Q: Which surface of the target, an ImmA/IrrE family metallo-endopeptidase, does this 64-residue minibinder cover?

Target: MLKQFYMNGDLWRVHFVSPNDNVLIDRTGQRTLAVSDYSTMTISIANNLQGELLNRVFIHELGHCVMFSYGLLPELHRMVKKRYWVDAEEWCCNILADYGQFVIRTTRDILGNQFTYVSPVGMERMTA

Starting binder: MTAIEQLQLWIDDEGDSPRAWKRRFLATALGRVVQGYRDEGVSEEDLEALAAAFVDLIEEILSQ

The predicted pose of the binder on its target:
């Protein structure tokens, strides 16, 4: 089944593909469990994933979608030297996959009924 | 020093090492969450508690 969603006006499509599909080979030649393609706004995910692993892989790819659709990649690139750009992007997506739920749960636990859904905002709203 | 001030100190740290930029990035992202709730009128006491949890989380992540 083809799934899709809007993010900041971008239509992202999700394709579940064979784990051997060549779309899952990234530009470095490594076979991966999922790939996000910014030129087509498509997430391709190995169709043999399930459970916690599927959830973590999909959330990791959503990290790529957020950074692209909300214009956060230029902000990340300004924080680090070019040689770190790929590693930094992957690290951010892994942080979201590994700790995103804890951040949300912690916020809810501290704020109680003041907890609310907060719309994404641009980096320029962070002022010193 | 308050946790909110600690996040700002980390945001302003211009270091290039992997630890420095990771800390700066996390503090920036989580500081925006704190600021979003401040804009919604959450008390400074609750904002400080949230920031303190985020400072602790950043330290835990970076200790990996």
């Amino acid at each position: 089944m083809l799934k899709q969603f809007y993010m900041n006006g971008d239509l992202w499509r999700v394709h579940f593909v064979s784990p051997n599909d060549n779309v899952l080979i990234d530009r470095t030649g490594q076979r991966t469990l999922a790939v996000s393609d910014y030129s087509t706004m498509t997430i391709s995910i190995a169709n043999n994933l399930q459970g916690e692993l599927l959830n973590r892989v999909f959330i990791h790819e959503l990290g790529h979608c957020v950074m692209f659709s909300y214009g956060l990649l230029p902000e990340l690139h300004r924080m680090v030297k070019k040689r770190y750009w790929v590693d930094a992007e992957e690290w951010c997506c892994n942080i979201l996959a590994d700790y995103g739920q804890f951040v949300i749960r912690t916020t809810r636990d501290i704020l109680g009924n003041q907890f609310t859904y907060v719309s994404p905002v641009g980096m320029e709203r962070m002022t010193a | 020093m308050t946790a909110i001030e600690q996040l700002q100190l980390w945001i302003d740290d211009e270091g290039d090492s992997p630890r420095a930029w990771k800390r700066r990035f996390l503090a920036t992202a989580l500081g925006r969450v704190v600021q979003g709730y401040r804009d919604e009128g959450v008390s400074e006491e609750d904002l400080e508690a949230l920031a303190a949890a985020f400072v602790d989380l950043i330290e835990e992540i970076l200790s990996q």

A: A largely hydrophobic one, running from target Met79 and Trp91 past Tyr99 and Val103 to Leu111 and the loop beyond it. The binder covers it with helices 2 and 3. All structures and binding effects here are computed predictions, not experimental measurements. Each round makes replacements in the parent, the best binder so far, and is judged against it.

Q: Is Tyr37→Asn expected to enhance or reduce affinity?

A: It is expected to reduce it. Tyr37, on binder helix 2, lies against target Thr107, Leu111 and Val118 and hydrogen-bonds to the Thr116 backbone. The variant cannot be placed reliably, but asparagine is probably too short to do both jobs.

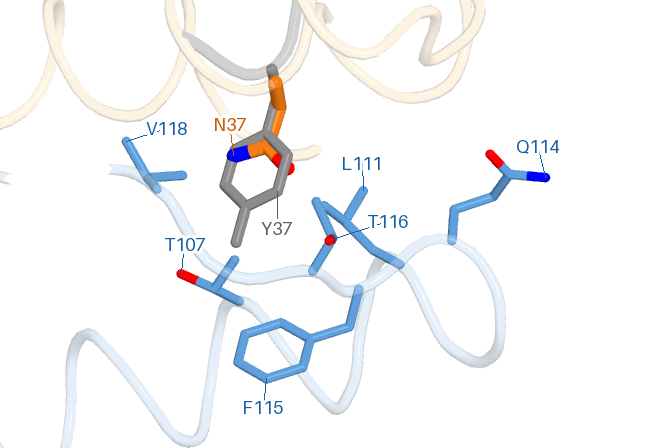
Tyr37→Asn, with the old side chain gray, the new one orange, and target residues including Leu111 and Thr116 blue. Throughout, dashed lines are the polar contacts of just the one model drawn; the text counts only contacts that most of the models share.

Q: Would Ala53→Gly likely compromise the binder's hold?

A: Yes, it is predicted to. Ala53, on binder helix 3, only grazes target Thr106 and Ile110. No dependable pose emerges with glycine, whose flexibility may destabilize the helix.

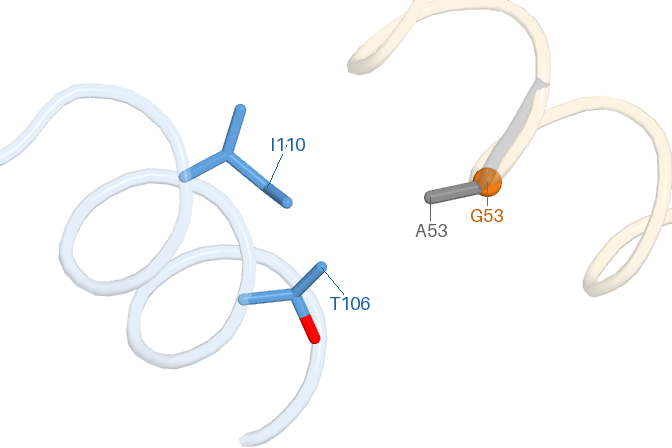
Ala53→Gly beside target Thr106 and Ile110.

Q: Give a verdict on Asp46→Lys: tighter, looser, or the same?

A: Much tighter, by prediction, and this becomes the parent. On helix 3, aspartate hardly meets target Ile110, Leu111 and Gln114. Lysine rests against Leu111 and hydrogen-bonds to its backbone, plausibly because it has the reach and the donor group that aspartate lacks. Binder Arg32 also gains a salt bridge to target Glu75.

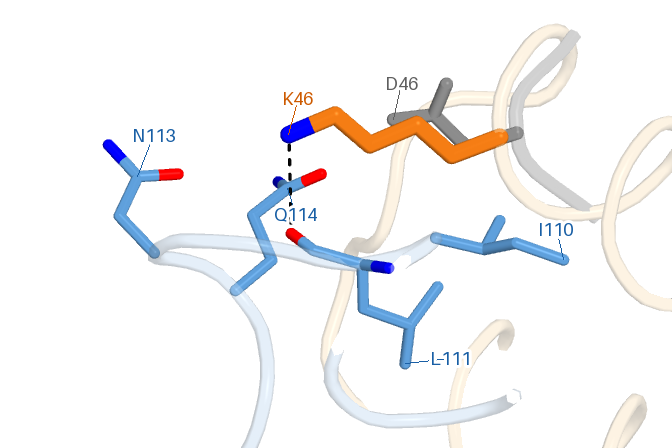
Asp46→Lys with target Ile110, Leu111, Asn113 and Gln114.

Q: On this parent, is Tyr37→Asn a help, a hindrance, or neither?

A: A large predicted hindrance. Asparagine keeps contact with target Leu111 but loses Thr107, Phe115 and the bond to the Thr116 backbone. A new hydrogen bond from binder Lys46 to target Gln114 apparently cannot compensate.

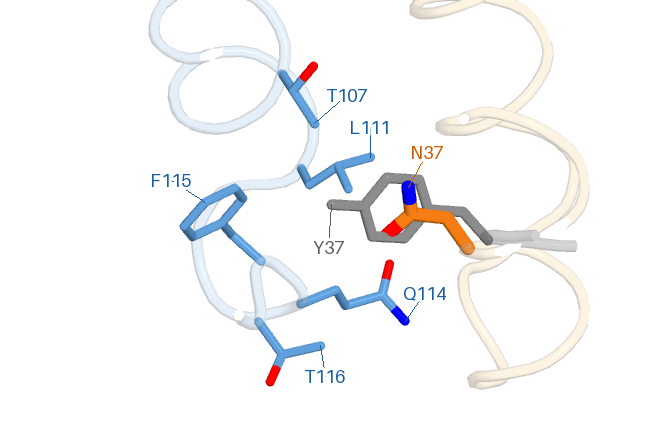
Tyr37→Asn among target Thr107, Leu111, Phe115 and Thr116.

Q: Is binding better after Leu26→Lys/Gly41→Asn, or not?

A: No, it is modelled as far worse, with no trustworthy pose. In the parent, Leu26 on helix 2 leans on target Trp91, while the binder's loop residue Gly41 skims target Gln114. Lysine may put charge into a greasy contact, or the loop may need glycine's flexibility; the two effects cannot be separated.

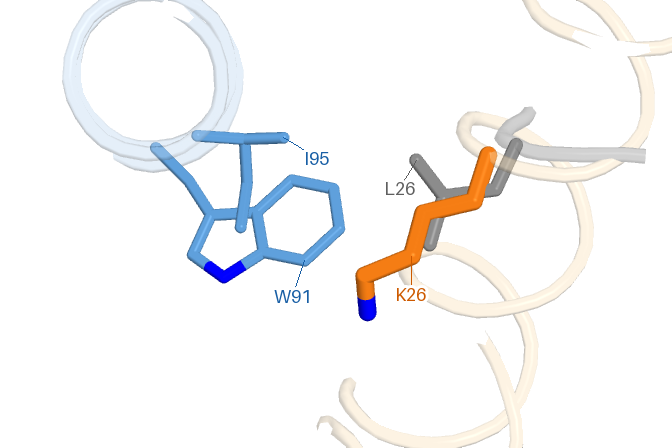
Leu26→Lys near target Trp91 and Ile95.

Q: Should Leu50→Asp enhance affinity or reduce it?

A: A sharp reduction is expected. Leu50, on binder helix 3, sits against target Thr107 and Ile110. The variant's placement is uncertain, but burying a carboxylate there would probably be costly.

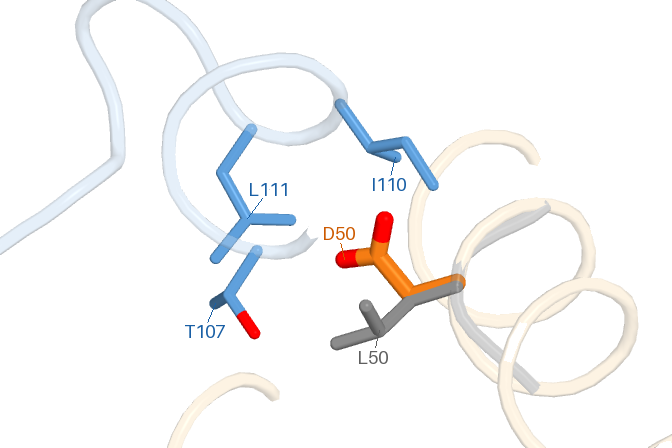
Leu50→Asp, laid onto the parent's pose, with target Thr107, Ile110 and Leu111.

Q: Would Glu40→Leu/Ser43→Asp likely compromise the hold?

A: Unlikely; it is predicted to tighten, and both replacements enter the parent. On binder helix 2, Glu40 has no stable partner, whereas leucine brushes target Thr116 and Val118. In the binder's loop, Ser43 scarcely reaches target Gln114, whereas aspartate hydrogen-bonds to it through both backbone and side chain, perhaps anchoring the loop. Binder Phe25 also picks up target Trp91. Neither replacement can take the credit alone.

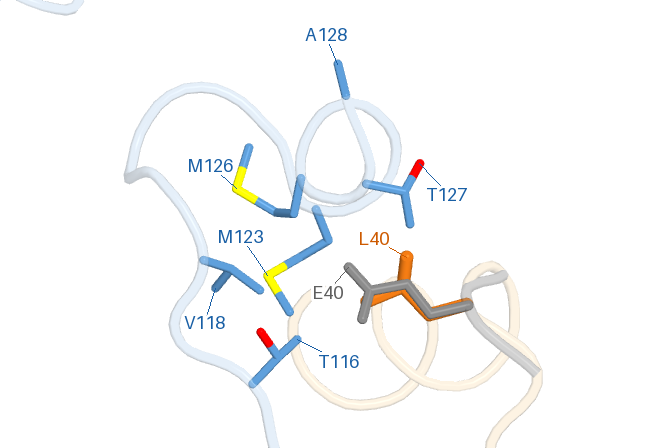
Glu40→Leu with target Thr116, Val118 and Met123.

Q: Your verdict on Val33→Ile: tighter, looser, or the same?

A: About the same, as computed, so valine stays. It makes no lasting target contact from helix 2, and the larger isoleucine only just reaches target Val103. Binder Phe25 loses target Trp91.

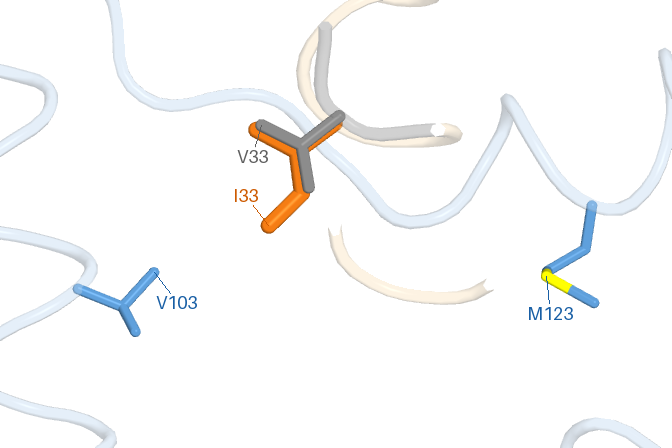
Val33→Ile near target Val103 and Met123.

Q: Could you call Ala49→Ile a help, a hindrance, or neither?

A: Neither, really, in the predictions, and the parent stands. On helix 3, alanine's glancing contact with target Ile110 becomes real packing with isoleucine, so added contact need not mean added benefit.

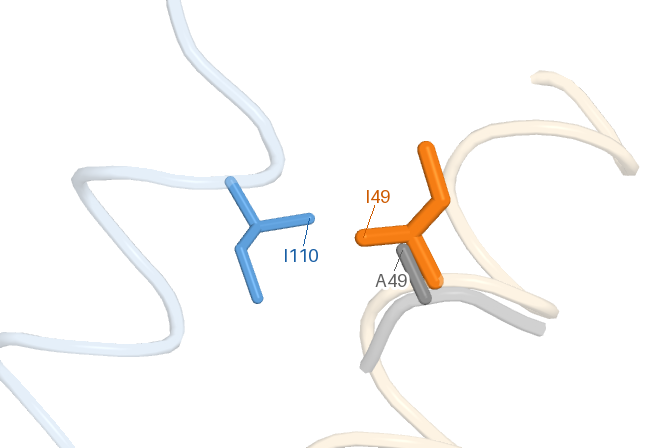
Ala49→Ile beside target Ile110.

Q: Is binding better after Arg32→His/Lys46→Gln, or not?

A: No, it is predicted to be much worse. On helix 2, histidine trades the salt bridge with target Glu75 for packing against target Met126. Glutamine hydrogen-bonds to target Gln114 but gives up lysine's links to Leu111 and, in this parent, Asn113. Binder Asp43 also loses its backbone bond to Gln114. Either long, positive side chain could be what is missed, or both.

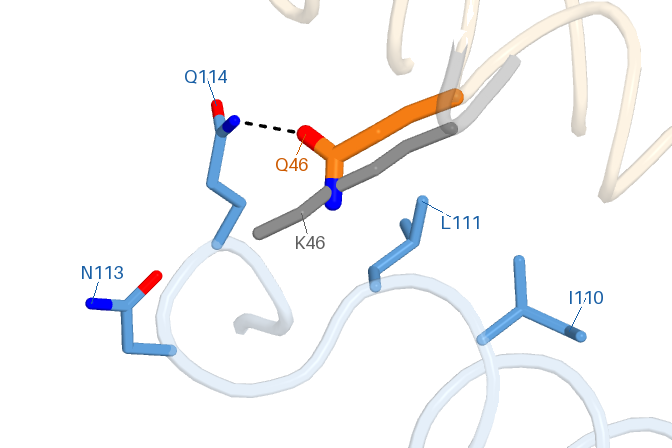
Lys46→Gln with target Leu111, Asn113 and Gln114.

Q: Is Tyr37→Leu expected to be affinity-enhancing or affinity-reducing?

A: Expected to be strongly reducing. Leucine retains target Leu111 and Val118 but loses Thr107, Phe115 and the Thr116 backbone bond, while binder Phe25 loses target Trp91. Hydrophobicity alone seems insufficient without tyrosine's ring and hydroxyl.

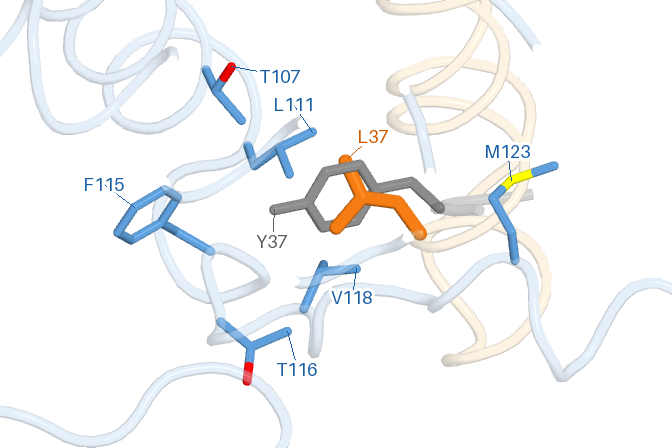
Tyr37→Leu among target Leu111, Phe115, Thr116 and Val118.

Q: Would Asp39→Thr likely compromise the hold?

A: Unlikely; the modelled hold stays about the same, and the parent is kept. Neither side chain engages the target consistently from this helix 2 position, though binder Phe25 again loses target Trp91.

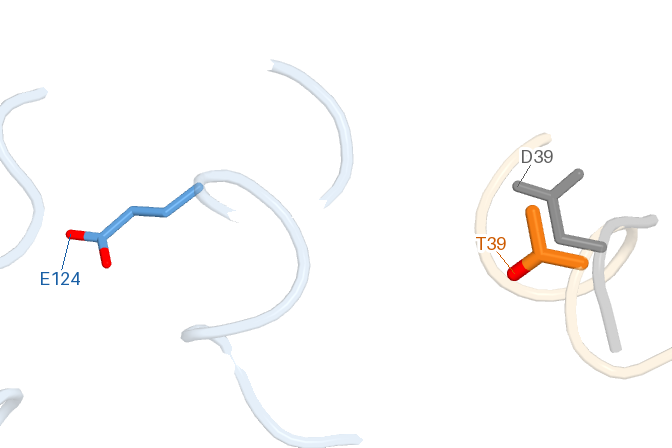
Asp39→Thr with target Glu124.

Q: Tighter, looser, or the same with Leu50→Tyr?

A: Far looser, by prediction. Tyrosine keeps leucine's contacts with target Thr107 and Ile110, adds Leu111 and hydrogen-bonds to Thr107. Binder Lys46 gains a bond to target Gln114, while binder Tyr37 loses target Phe115. These contacts do not readily explain so large a drop; the bulky ring may disturb the neighbouring fit.

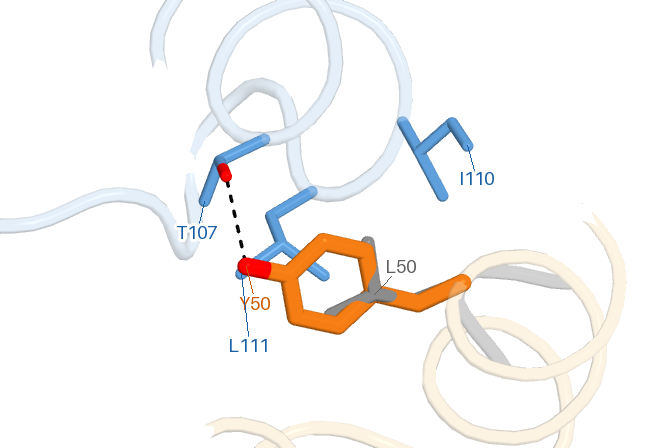
Leu50→Tyr with target Thr107, Ile110 and Leu111.

Q: Is Leu30→Phe a help, a hindrance, or neither?

A: Neither, as modelled, so leucine remains. Both meet target Val103 from helix 2, suggesting room for either hydrophobic shape. Binder Phe25 loses its contact with target Trp91.

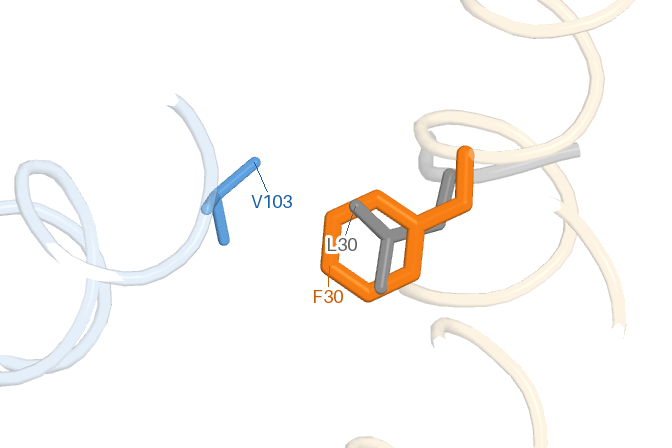
Leu30→Phe beside target Val103.

Q: Is binding better after Val33→Ile/Leu40→Gln, or not?

A: Not better; it is computed as essentially unchanged, and neither is kept. Isoleucine again grazes target Val103, and glutamine exchanges leucine's light contacts for a hydrogen bond to target Thr116. Binder Lys46 gains a bond to target Gln114, and binder Thr28 loses target Met79. Since Val33→Ile alone is neutral, position 40 seems not to require leucine.

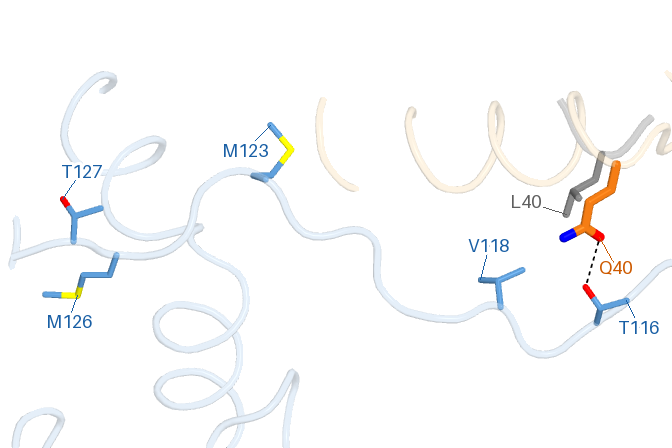
Leu40→Gln near target Thr116 and Val118.

Q: Do you expect Ile61→Met to enhance or reduce affinity?

A: It is expected to reduce it. Both residues contact target Ile95 and Tyr99 from helix 3. Binder Phe25 loses target Trp91, but that also happens in neutral rounds, so the contacts leave this unexplained. The stiffer, branched isoleucine may fit better.

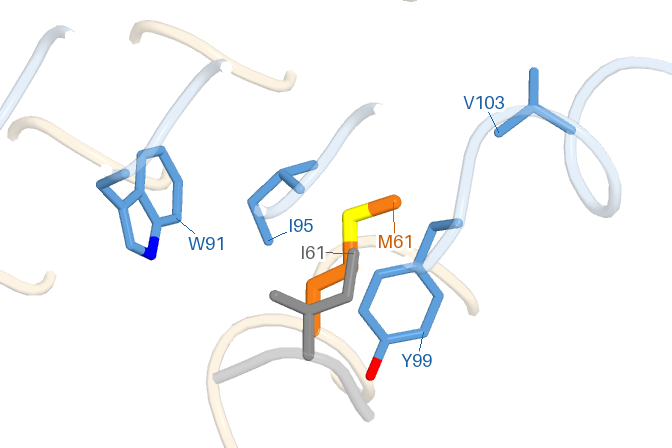
Ile61→Met with target Ile95 and Tyr99.

Q: Would Phe25→Ile likely compromise the hold?

A: Unlikely; the predicted hold tightens, making this the parent. From helix 2, isoleucine meets the same target residues as phenylalanine: Leu76, Met79, Trp91 and Cys92. Binder Arg24 gains packing against target Met79, while binder Trp21 loses target Trp91. The smaller side chain may let the helix settle more comfortably on this hydrophobic patch.

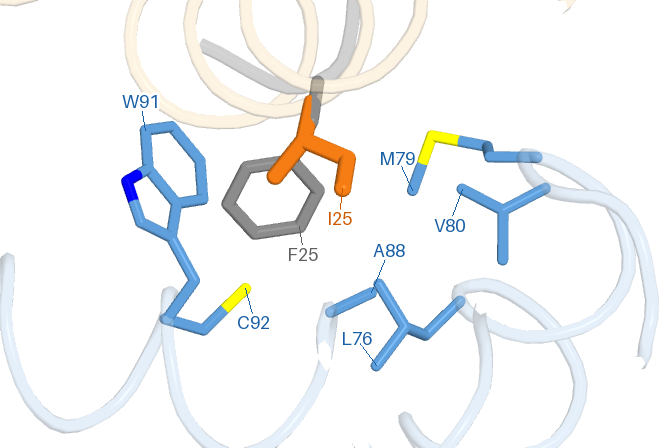
Phe25→Ile among target Leu76, Met79, Trp91 and Cys92.

Q: Give a verdict on Arg24→Tyr: tighter, looser, or the same?

A: About the same in the predictions, so arginine stays. Tyrosine, on helix 2, preserves the packing against target Met79 but drops the hydrogen bond to its backbone. Binder Trp21 regains target Trp91, possibly offsetting that loss.

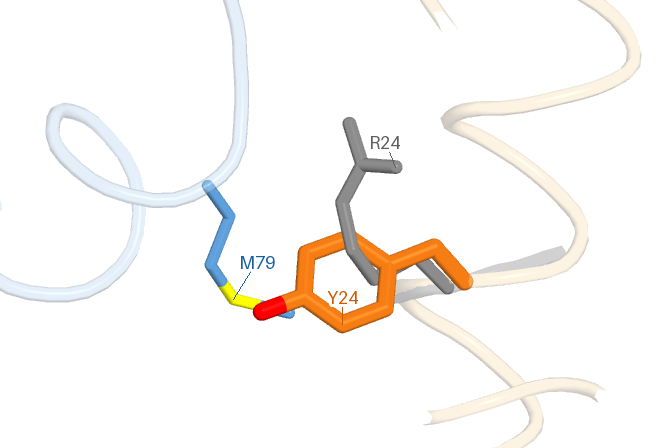
Arg24→Tyr beside target Met79.

Q: Which design is best overall?

A: The one carrying Phe25→Ile/Glu40→Leu/Ser43→Asp/Asp46→Lys. It is predicted to bind far better than the start, with a confidently modelled interface.

Final binder: MTAIEQLQLWIDDEGDSPRAWKRRILATALGRVVQGYRDLGVDEEKLEALAAAFVDLIEEILSQ

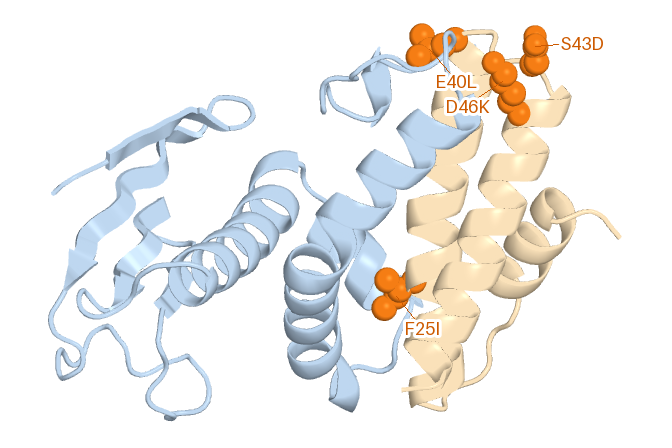
The final complex, with the target pale blue, the binder pale orange, and side chains that differ from the start as orange spheres.

Q: What does this target want from a binder?

A: The predictions favor a well-fitted hydrophobic face with polar anchors. On the binder, that means tyrosine at 37 to pack and reach the target backbone, leucine at 50, and isoleucine at 25 and 61. Trp21, Leu26, Leu30, Phe54 and Leu57 extend that face, with phenylalanine tolerated at 30. Lysine is favored at binder position 46, beside target Leu111 and Asn113. Binder Asp43 and Arg32 partner target Gln114 and Glu75 respectively, though their support comes only from paired replacements.

The predictions disfavor asparagine or leucine at binder position 37, aspartate or tyrosine at 50, glycine at 53 and methionine at 61, along with Leu26→Lys/Gly41→Asn and Arg32→His/Lys46→Gln. They appear to reward suitable size and chemistry at the anchoring positions more than extra contact.